The target was a putative sterol carrier protein from Pseudogracilibacillus. The binder, a 94-residue minibinder, addressed a site formed by two helical segments and the strand and loops between them. All structures and binding outcomes described here were computational predictions, not experimental observations.

Target sequence: MDIDRMPLNEIWQEIDRKANEQPILLKDMNATYSFTITGNDEGTYGLTFSDGIATVIDGGINDADCSLTMSVDNFRKLLQGNLNSATAFMTGRLKVKGNIGLALKLENLLKKYSL

Starting binder sequence: SSGGPYAEARLRFPSGRTIDNEGDGPYEILPEEREAELVVRQRMDGVEREYEQPVAVAMLREVVDMFREAAEEFPEEMREPYRRFVEAVERALQ

In silico complex, binder last:
């Protein structure tokens, strides 16, 4: 998968497909996330976890438990395992609205999919 | 103090109670305290930034780890204040 060349909407389709390939990893996830992606390929997307199923929602989720804002370049780095999320948050490049614990929980989940 | 780099961090609970690196103690998290707000003010590279982020008390160890992971990215003047904040939170979590 070549994330650096994929349009944002295709990246999210791949997230939807891959997240559900291993439902045991989703067992303890029960939260809603909204992503506001900025830059050259921008958009708002929702990601909800319930009952071992991940669902991607084009356009985002109103009143999500955790809302994340980042550039598209940083979003690609996050998925590739190339973003130091702690540094990005502390320097303001990753913005979190809502409970930051849910953002940390999502990051830990993403590490289980990234090799 | 001076116009150079600085860092301030605290946890603020809904009651108004706080844990920071300047408090007199005791360092405790009360049983009813399940949510807090992480409040950070800093000046780095001449830029002031302020963050107020809700955090579940259950996730505070991960927050401490975040500060430790980012430590080498901070100017020297910011490291000791953040280290003292981390120490205060760890005492409260024991």
């Amino acid at each position: 998968m070549d994330i650096d060349r994929m349009p944002l909407n295709e990246i999210w389709q791949e997230i939807d497909r891959k997240a559900n390939e291993q439902p045991i990893l989703l067992k303890d996830m029960n939260a809603t996330y909204s992503f506001t992606i900025t830059g050259n390929d921008e958009g708002t997307y929702g990601l909800t976890f319930s009952d071992g199923i991940a669902t991607v929602i084009d356009g985002g989720i109103n009143d999500a438990d955790c809302s994340l804002t980042m550039s598209v370049d940083n979003f690609r780095k996050l998925l590739q395992g190339n973003l130091n999320s702690a540094t990005a948050f502390m320097t303001g490049r990753l913005k979190v609205k809502g409970n930051i614990g849910l953002a940390l929980k999502l990051e830990n989940l993403l590490k289980k999919y990234s090799l | 103090s001076s116009g150079g780099p600085y860092a301030e961090a605290r946890l603020r609970f809904p009651s108004g109670r706080t844990i920071d690196n300047e408090g007199d103690g005791p360092y405790e998290i009360l049983p009813e305290e399940r949510e807090a707000e992480l409040v950070v003010r800093q000046r780095m590279d001449g830029v002031e930034r302020e963050y107020e982020q809700p955090v579940a008390v259950a996730m505070l160890r991960e927050v401490v780890d975040m500060f430790r992971e980012a430590a080498e990215e901070f100017p020297e003047e910011m490291r000791e204040p953040y280290r003292r904040f981390v120490e205060a939170v760890e005492r409260a979590l024991q």

Below, residues numbered 84 or higher belong to the target and lower numbers to the binder. Initially, binder strand 4 ran alongside target V96, G98 and I100, while helix 1 lay across A86, T87, F89, M90 and G101.

The Q53S mutant was predicted to bind more tightly than the starting design. In strand 4, glutamine had packed against target F89 and hydrogen-bonded to the V96 backbone. Serine instead bonded to the G98 and I100 backbone and touched I100, while helix 1 gained contacts with L104 and T87. The shorter side chain probably allowed a closer fit, and the change was carried forward.

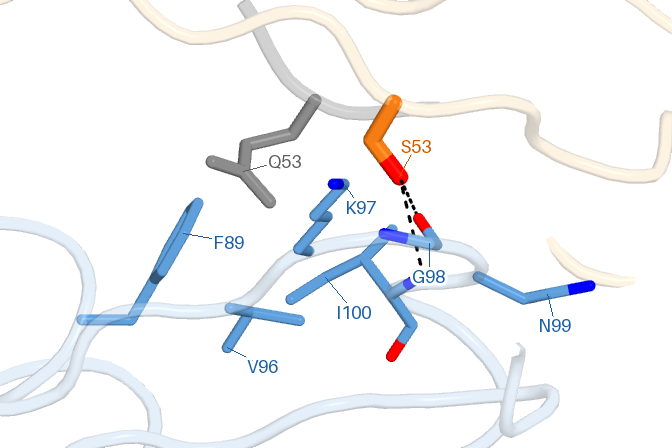
Q53S near target F89 and V96 to I100, with the old side chain gray, the new one orange and target residues blue. In every panel, a dashed line is a polar contact in that particular model; the description keeps to bonds found in a majority of the models.

The Y51T mutant looked like a worse binder in the model than the best design so far. Threonine kept this strand 4 position against target F89, but the binder shifted, losing the R49 hydrogen bond to F89 and the M44–T91 and M66–F89 contacts. The ring may have supported that arrangement.

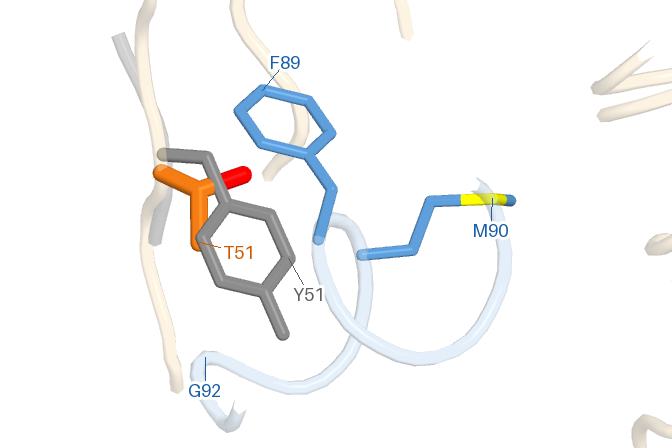
Y51T with target F89, M90 and G92, the old binder overlaid on the new pose.

Much weaker binding was computed for R49S, which could not be placed reliably on the target. This strand 4 arginine had hydrogen-bonded to the F89 backbone and rested against G92. Serine was presumably too short to supply that anchor.

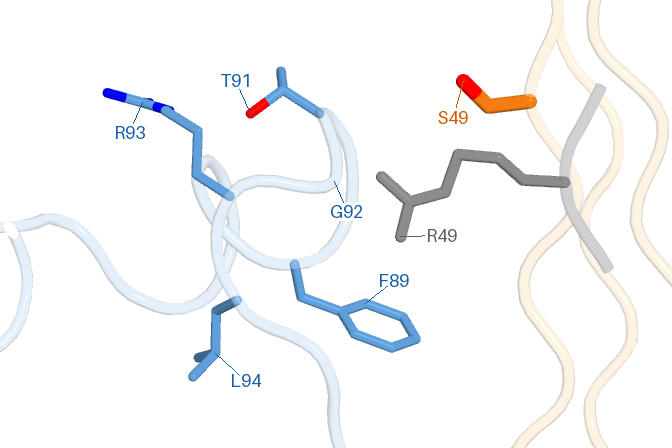
R49S with target F89, T91, G92, R93 and L94.

With V40I+M59D+F67L, the predicted result was a looser binder. I40 in strand 3 reached target M90, and L67 in helix 1 stayed against it. D59 exchanged packing on G101 for a salt bridge with K105, while the E69–A86 and A70–T87 contacts disappeared. The new contacts apparently did not repay the losses, though no single change could be blamed.

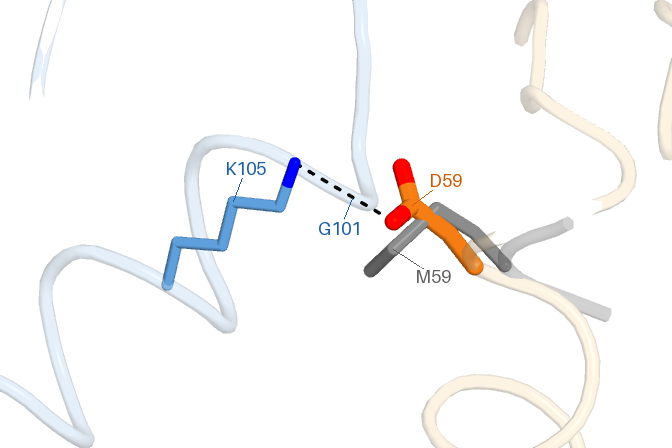
M59D with target G101 and K105.

The F67M+E69K+E73D mutant appeared far worse in the prediction, with no dependable binding mode. These helix 1 positions had contacted target M90, A86 and T87/T91, respectively. Removing a ring, reversing a charge and shortening a side chain together may have unsettled the helix on the target.

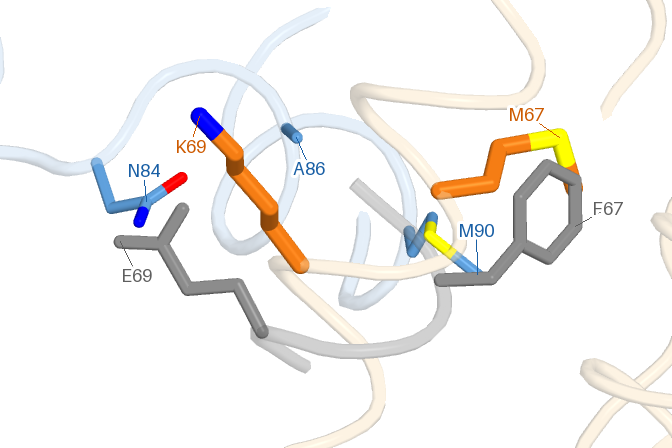
E69K and F67M with target N84, A86 and M90.

For M59S, the calculation gave weaker binding. Methionine in helix 1 had covered target G101, whereas serine made no lasting contact, and A70 lost T87. Glycine leaves its backbone exposed, and serine probably lacked the reach to cover it.

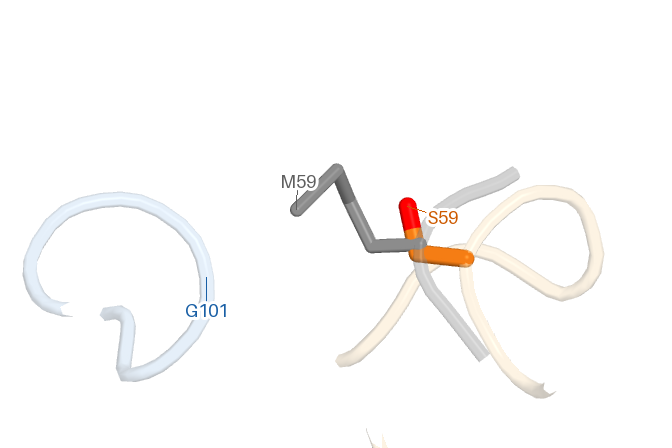
M59S with target G101.

E62H+A70G+F74M yielded a looser binder in the model. H62 gained packing on target L104 and a hydrogen bond to N108, but G70 gave up alanine's packing on T87 and M90, and loop residue M74 moved from M90 to T87 and T91. The binder shifted and lost the R49–F89 bond. Uncovering M90 may have outweighed the gains, which included an E73–R93 salt bridge.

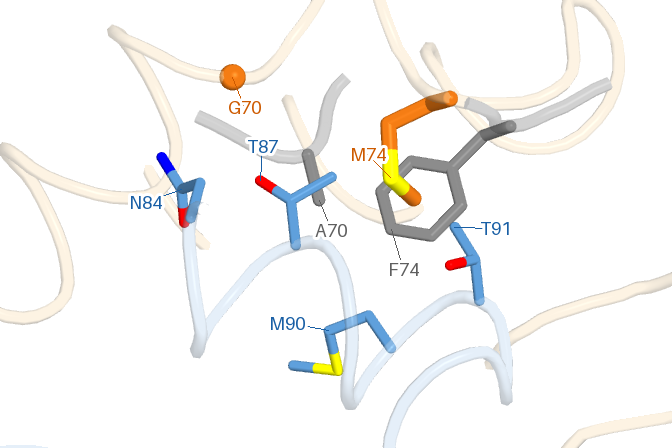
A70G and F74M with target N84, T87, M90 and T91, the old binder overlaid on the new pose.

The M66R mutant was expected to bind less well. Methionine in helix 1 had nestled among target A86, F89, I100 and L104. Of these, arginine kept only L104, forming a salt bridge with E107 and hydrogen bonds with N108 and N84 while approaching the like-charged K111. The pose moved, and the R49–F89 bond and A70–M90 contact were lost. In this background, the polar gains seemed insufficient compensation.

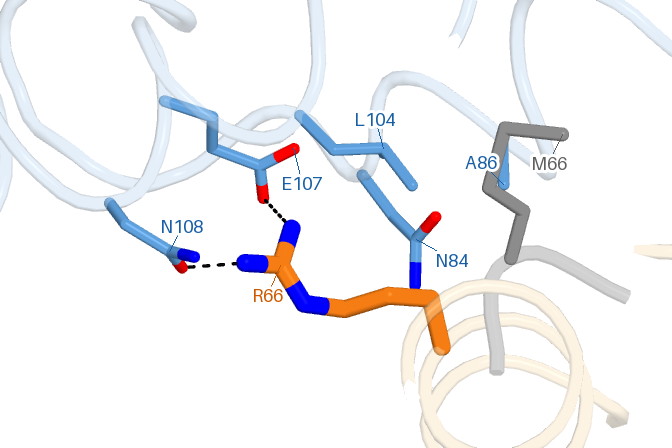
M66R with target N84, A86, L104, E107 and N108, the old binder overlaid on the new pose.

Computed binding fell sharply for V63A+E69D+E73Q, leaving its position uncertain. In helix 1, V63 had only grazed target I100 and L104, E69 had touched A86, and E73 had lain against T87 and T91. These modest contacts did not readily explain so large an effect.

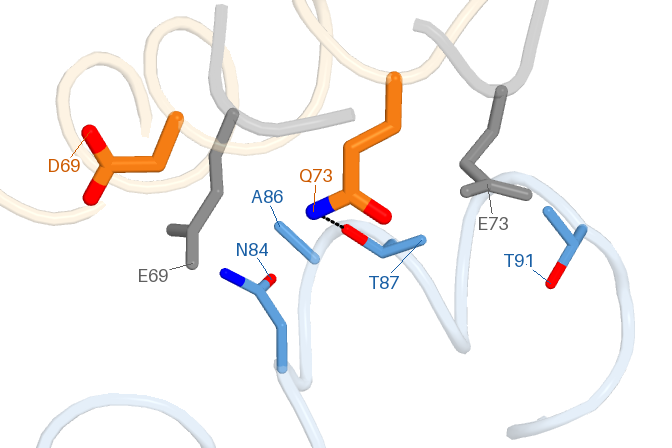
E73Q and E69D with target N84, A86, T87 and T91.

R49V+V55T+M66Q gave a much looser predicted binder without a well-defined complex. Valine could not reproduce the R49 hydrogen bond to target F89, and glutamine put a polar group into the hydrophobic patch that M66 had filled. V55 had made only marginal contact with I100. Losing R49 might have sufficed, given R49S.

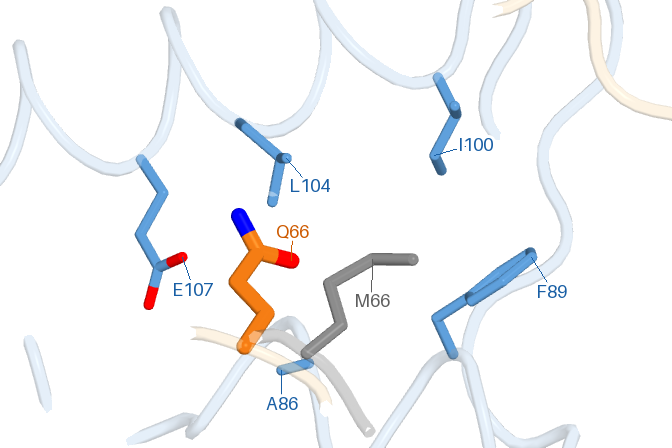
M66Q with target A86, F89, I100, L104 and E107, the mutant overlaid on the earlier pose.

The Q42S+R49S+Y51W mutant also looked far worse in the model, which found no convincing placement. It shortened Q42 in strand 3, previously hydrogen-bonded to the target M90 backbone, and enlarged the ring beside F89. Because R49S alone had a similar effect, the other changes could not be judged.

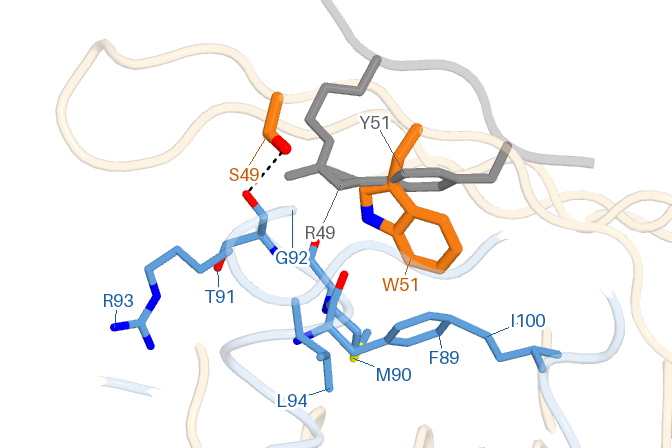
Y51W and R49S with target F89 to L94 and I100.

Binding was computed to be much weaker for Q42G+V63W+M66Y, and no reliable pose emerged. Glycine removed the side chain that had bonded to target M90, while the large rings in helix 1 may have crowded I100 and L104.

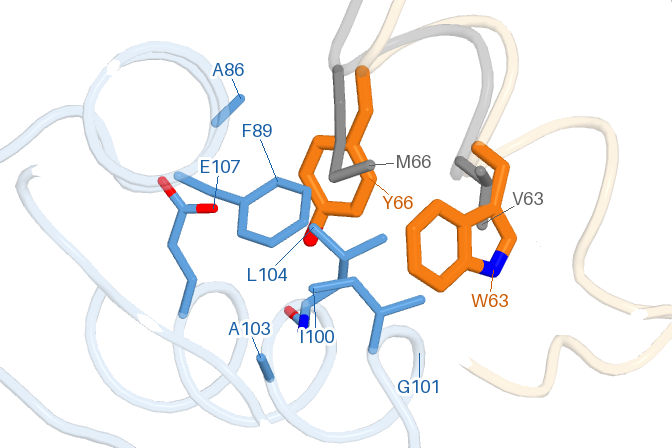
M66Y and V63W with target A86, F89, I100, L104 and neighbors, the mutant overlaid on the earlier pose.

With Q42Y+M66H+F74M, the model returned a looser binder. Y42 kept the bond to the target M90 backbone and added packing there. H66 left A86, F89 and I100, retaining L104 and bonding to E107 and N108, while M74 moved from M90 to T87. As with M66R, the binder shifted and lost the R49–F89 and A70–M90 contacts, suggesting a similar cost.

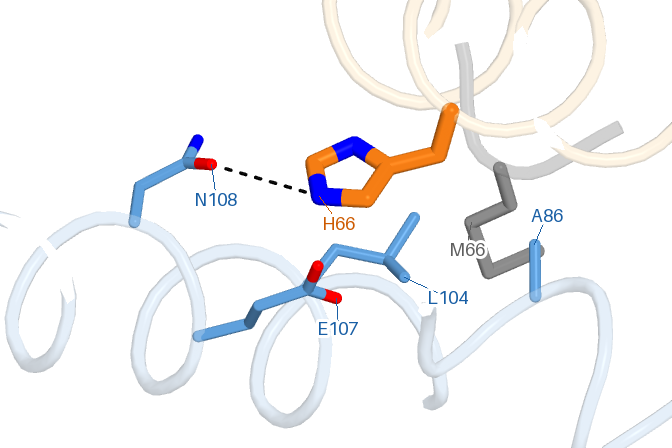
M66H with target A86, L104, E107 and N108, the old binder overlaid on the new pose.

The Y51T+P54L+M66R mutant looked like a far better binder in the prediction than the best design so far. In a shifted pose, T51 hydrogen-bonded to the target F89 backbone, which R49 released, and L38 and S53 packed against F89. P54 had only brushed G98 to I100, whereas L54 formed backbone-to-backbone hydrogen bonds with G98 and I100. R66 lay on L104 and paired with E107, although K111 remained close. Unlike proline, leucine has a backbone NH to donate, which may have secured strand 4 in a position suiting the other changes. Y51T and M66R had each been unfavorable alone, but P54L was never isolated, so the gain belonged to the combination. All three were carried forward.

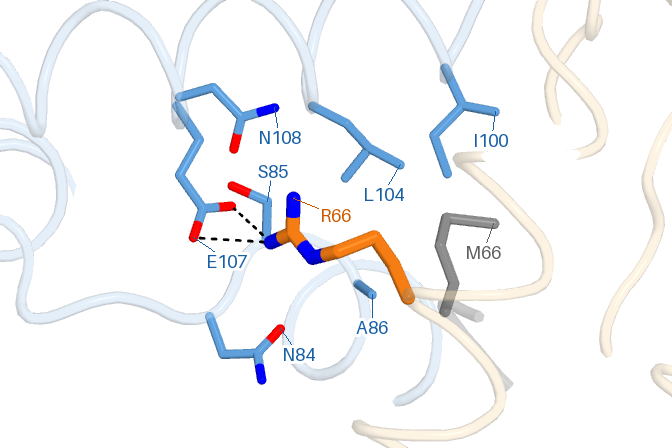
M66R with target N84, S85, A86, I100, L104, E107 and N108.

Against this new best design, computed binding was essentially unaltered for V40I+R49K+M59D, which was not retained. I40 packed on target F89, which valine had only grazed, and K49, like arginine, scarcely reached T91. D59 kept G101 but lost L102 and K105. Small gains and losses may have canceled.

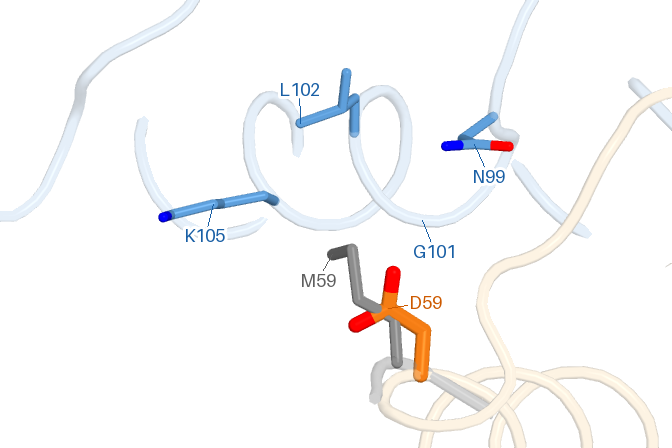
M59D with target N99, G101, L102 and K105.

E62D was predicted to bind about as tightly as the best design so far and was not kept. The shorter helix 1 side chain lost its hydrogen bond to target N108, while R66 no longer lay close to K111. Either the bond mattered little or reduced repulsion offset its loss.

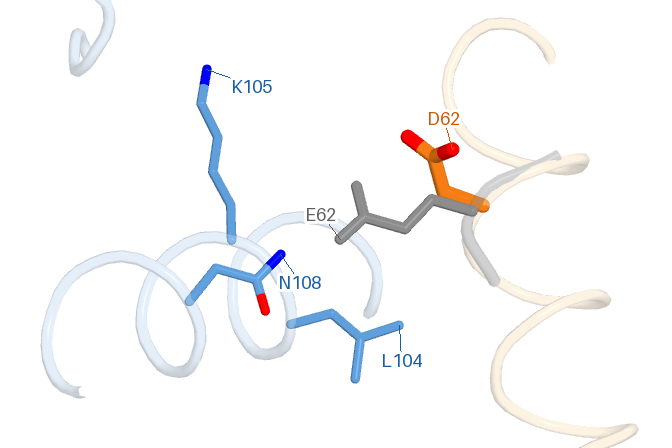
E62D with target L104, K105 and N108.

The R49K mutant looked neither better nor worse in the model and was also set aside. Both side chains made only slight contact with target T91. With T51 now bonded to the F89 backbone, position 49 apparently no longer served as an anchor.

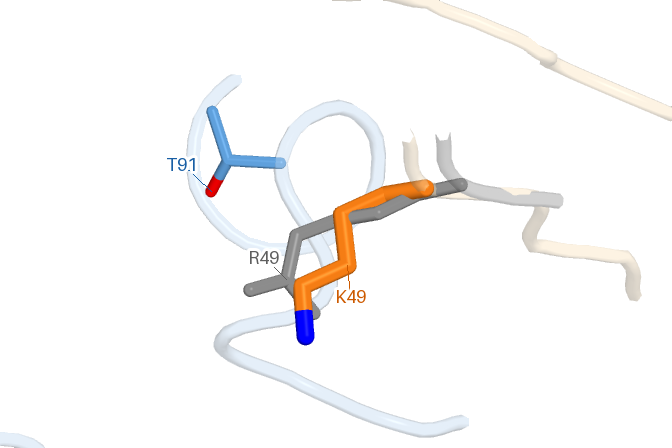
R49K with target T91.

For M59F+F67H+A70Q, far weaker binding was computed, with no trustworthy pose. In helix 1, M59 had covered target G101, L102 and K105, F67 had lain on F89 and M90, and A70 had fitted against A86, T87 and M90. A rigid ring at 59 and polar groups at 67 and 70 probably suited these surfaces poorly, though their effects were not separated.

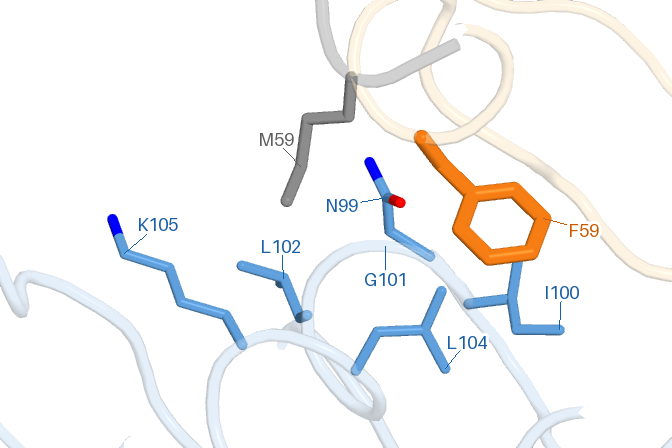
M59F with target N99, I100, G101, L102, L104 and K105, the mutant overlaid on the earlier pose.

The best design overall was Y51T+Q53S+P54L+M66R, which had a confidently modeled interface and was predicted to bind far better than the starting design.

Final binder sequence: SSGGPYAEARLRFPSGRTIDNEGDGPYEILPEEREAELVVRQRMDGVERETESLVAVAMLREVVDRFREAAEEFPEEMREPYRRFVEAVERALQ

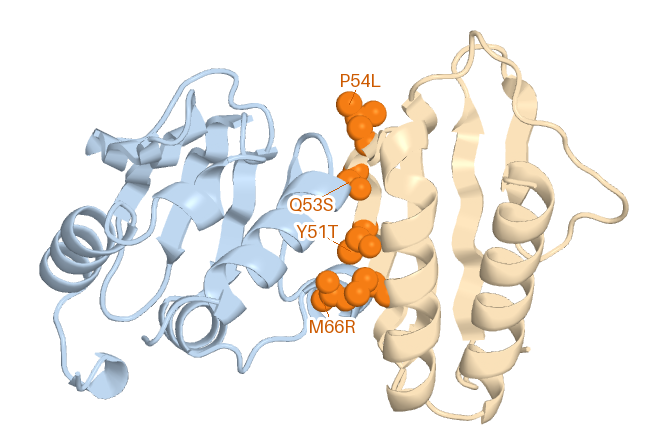
The final complex, with the target pale blue, the binder pale orange and side chains differing from the start as orange spheres.

Overall, the predictions favored a binder that satisfied the target's exposed backbone and covered the hydrophobic surface beside it. In the preferred arrangement, binder Q42 and T51 hydrogen-bonded to the backbone at M90 and F89, a small serine sat at 53, and a non-proline residue at 54 paired with G98 and I100. Nonpolar L38, V55, V63, F67, F74 and Y82, with a compact A70, covered target F89, M90, I100 and L104, and M59 covered G101. Arginine at 66, paired with target E107, was favored only alongside Y51T+P54L. Positions 49 and 62 then tolerated conservative changes.

The predictions disfavored serine at 59, removing R49 while it still anchored the F89 backbone, and combinations placing large rings at 63 and 66 or polar groups at 67 and 70. New salt bridges or hydrogen bonds generally did not help when existing packing and backbone contacts were lost without replacement.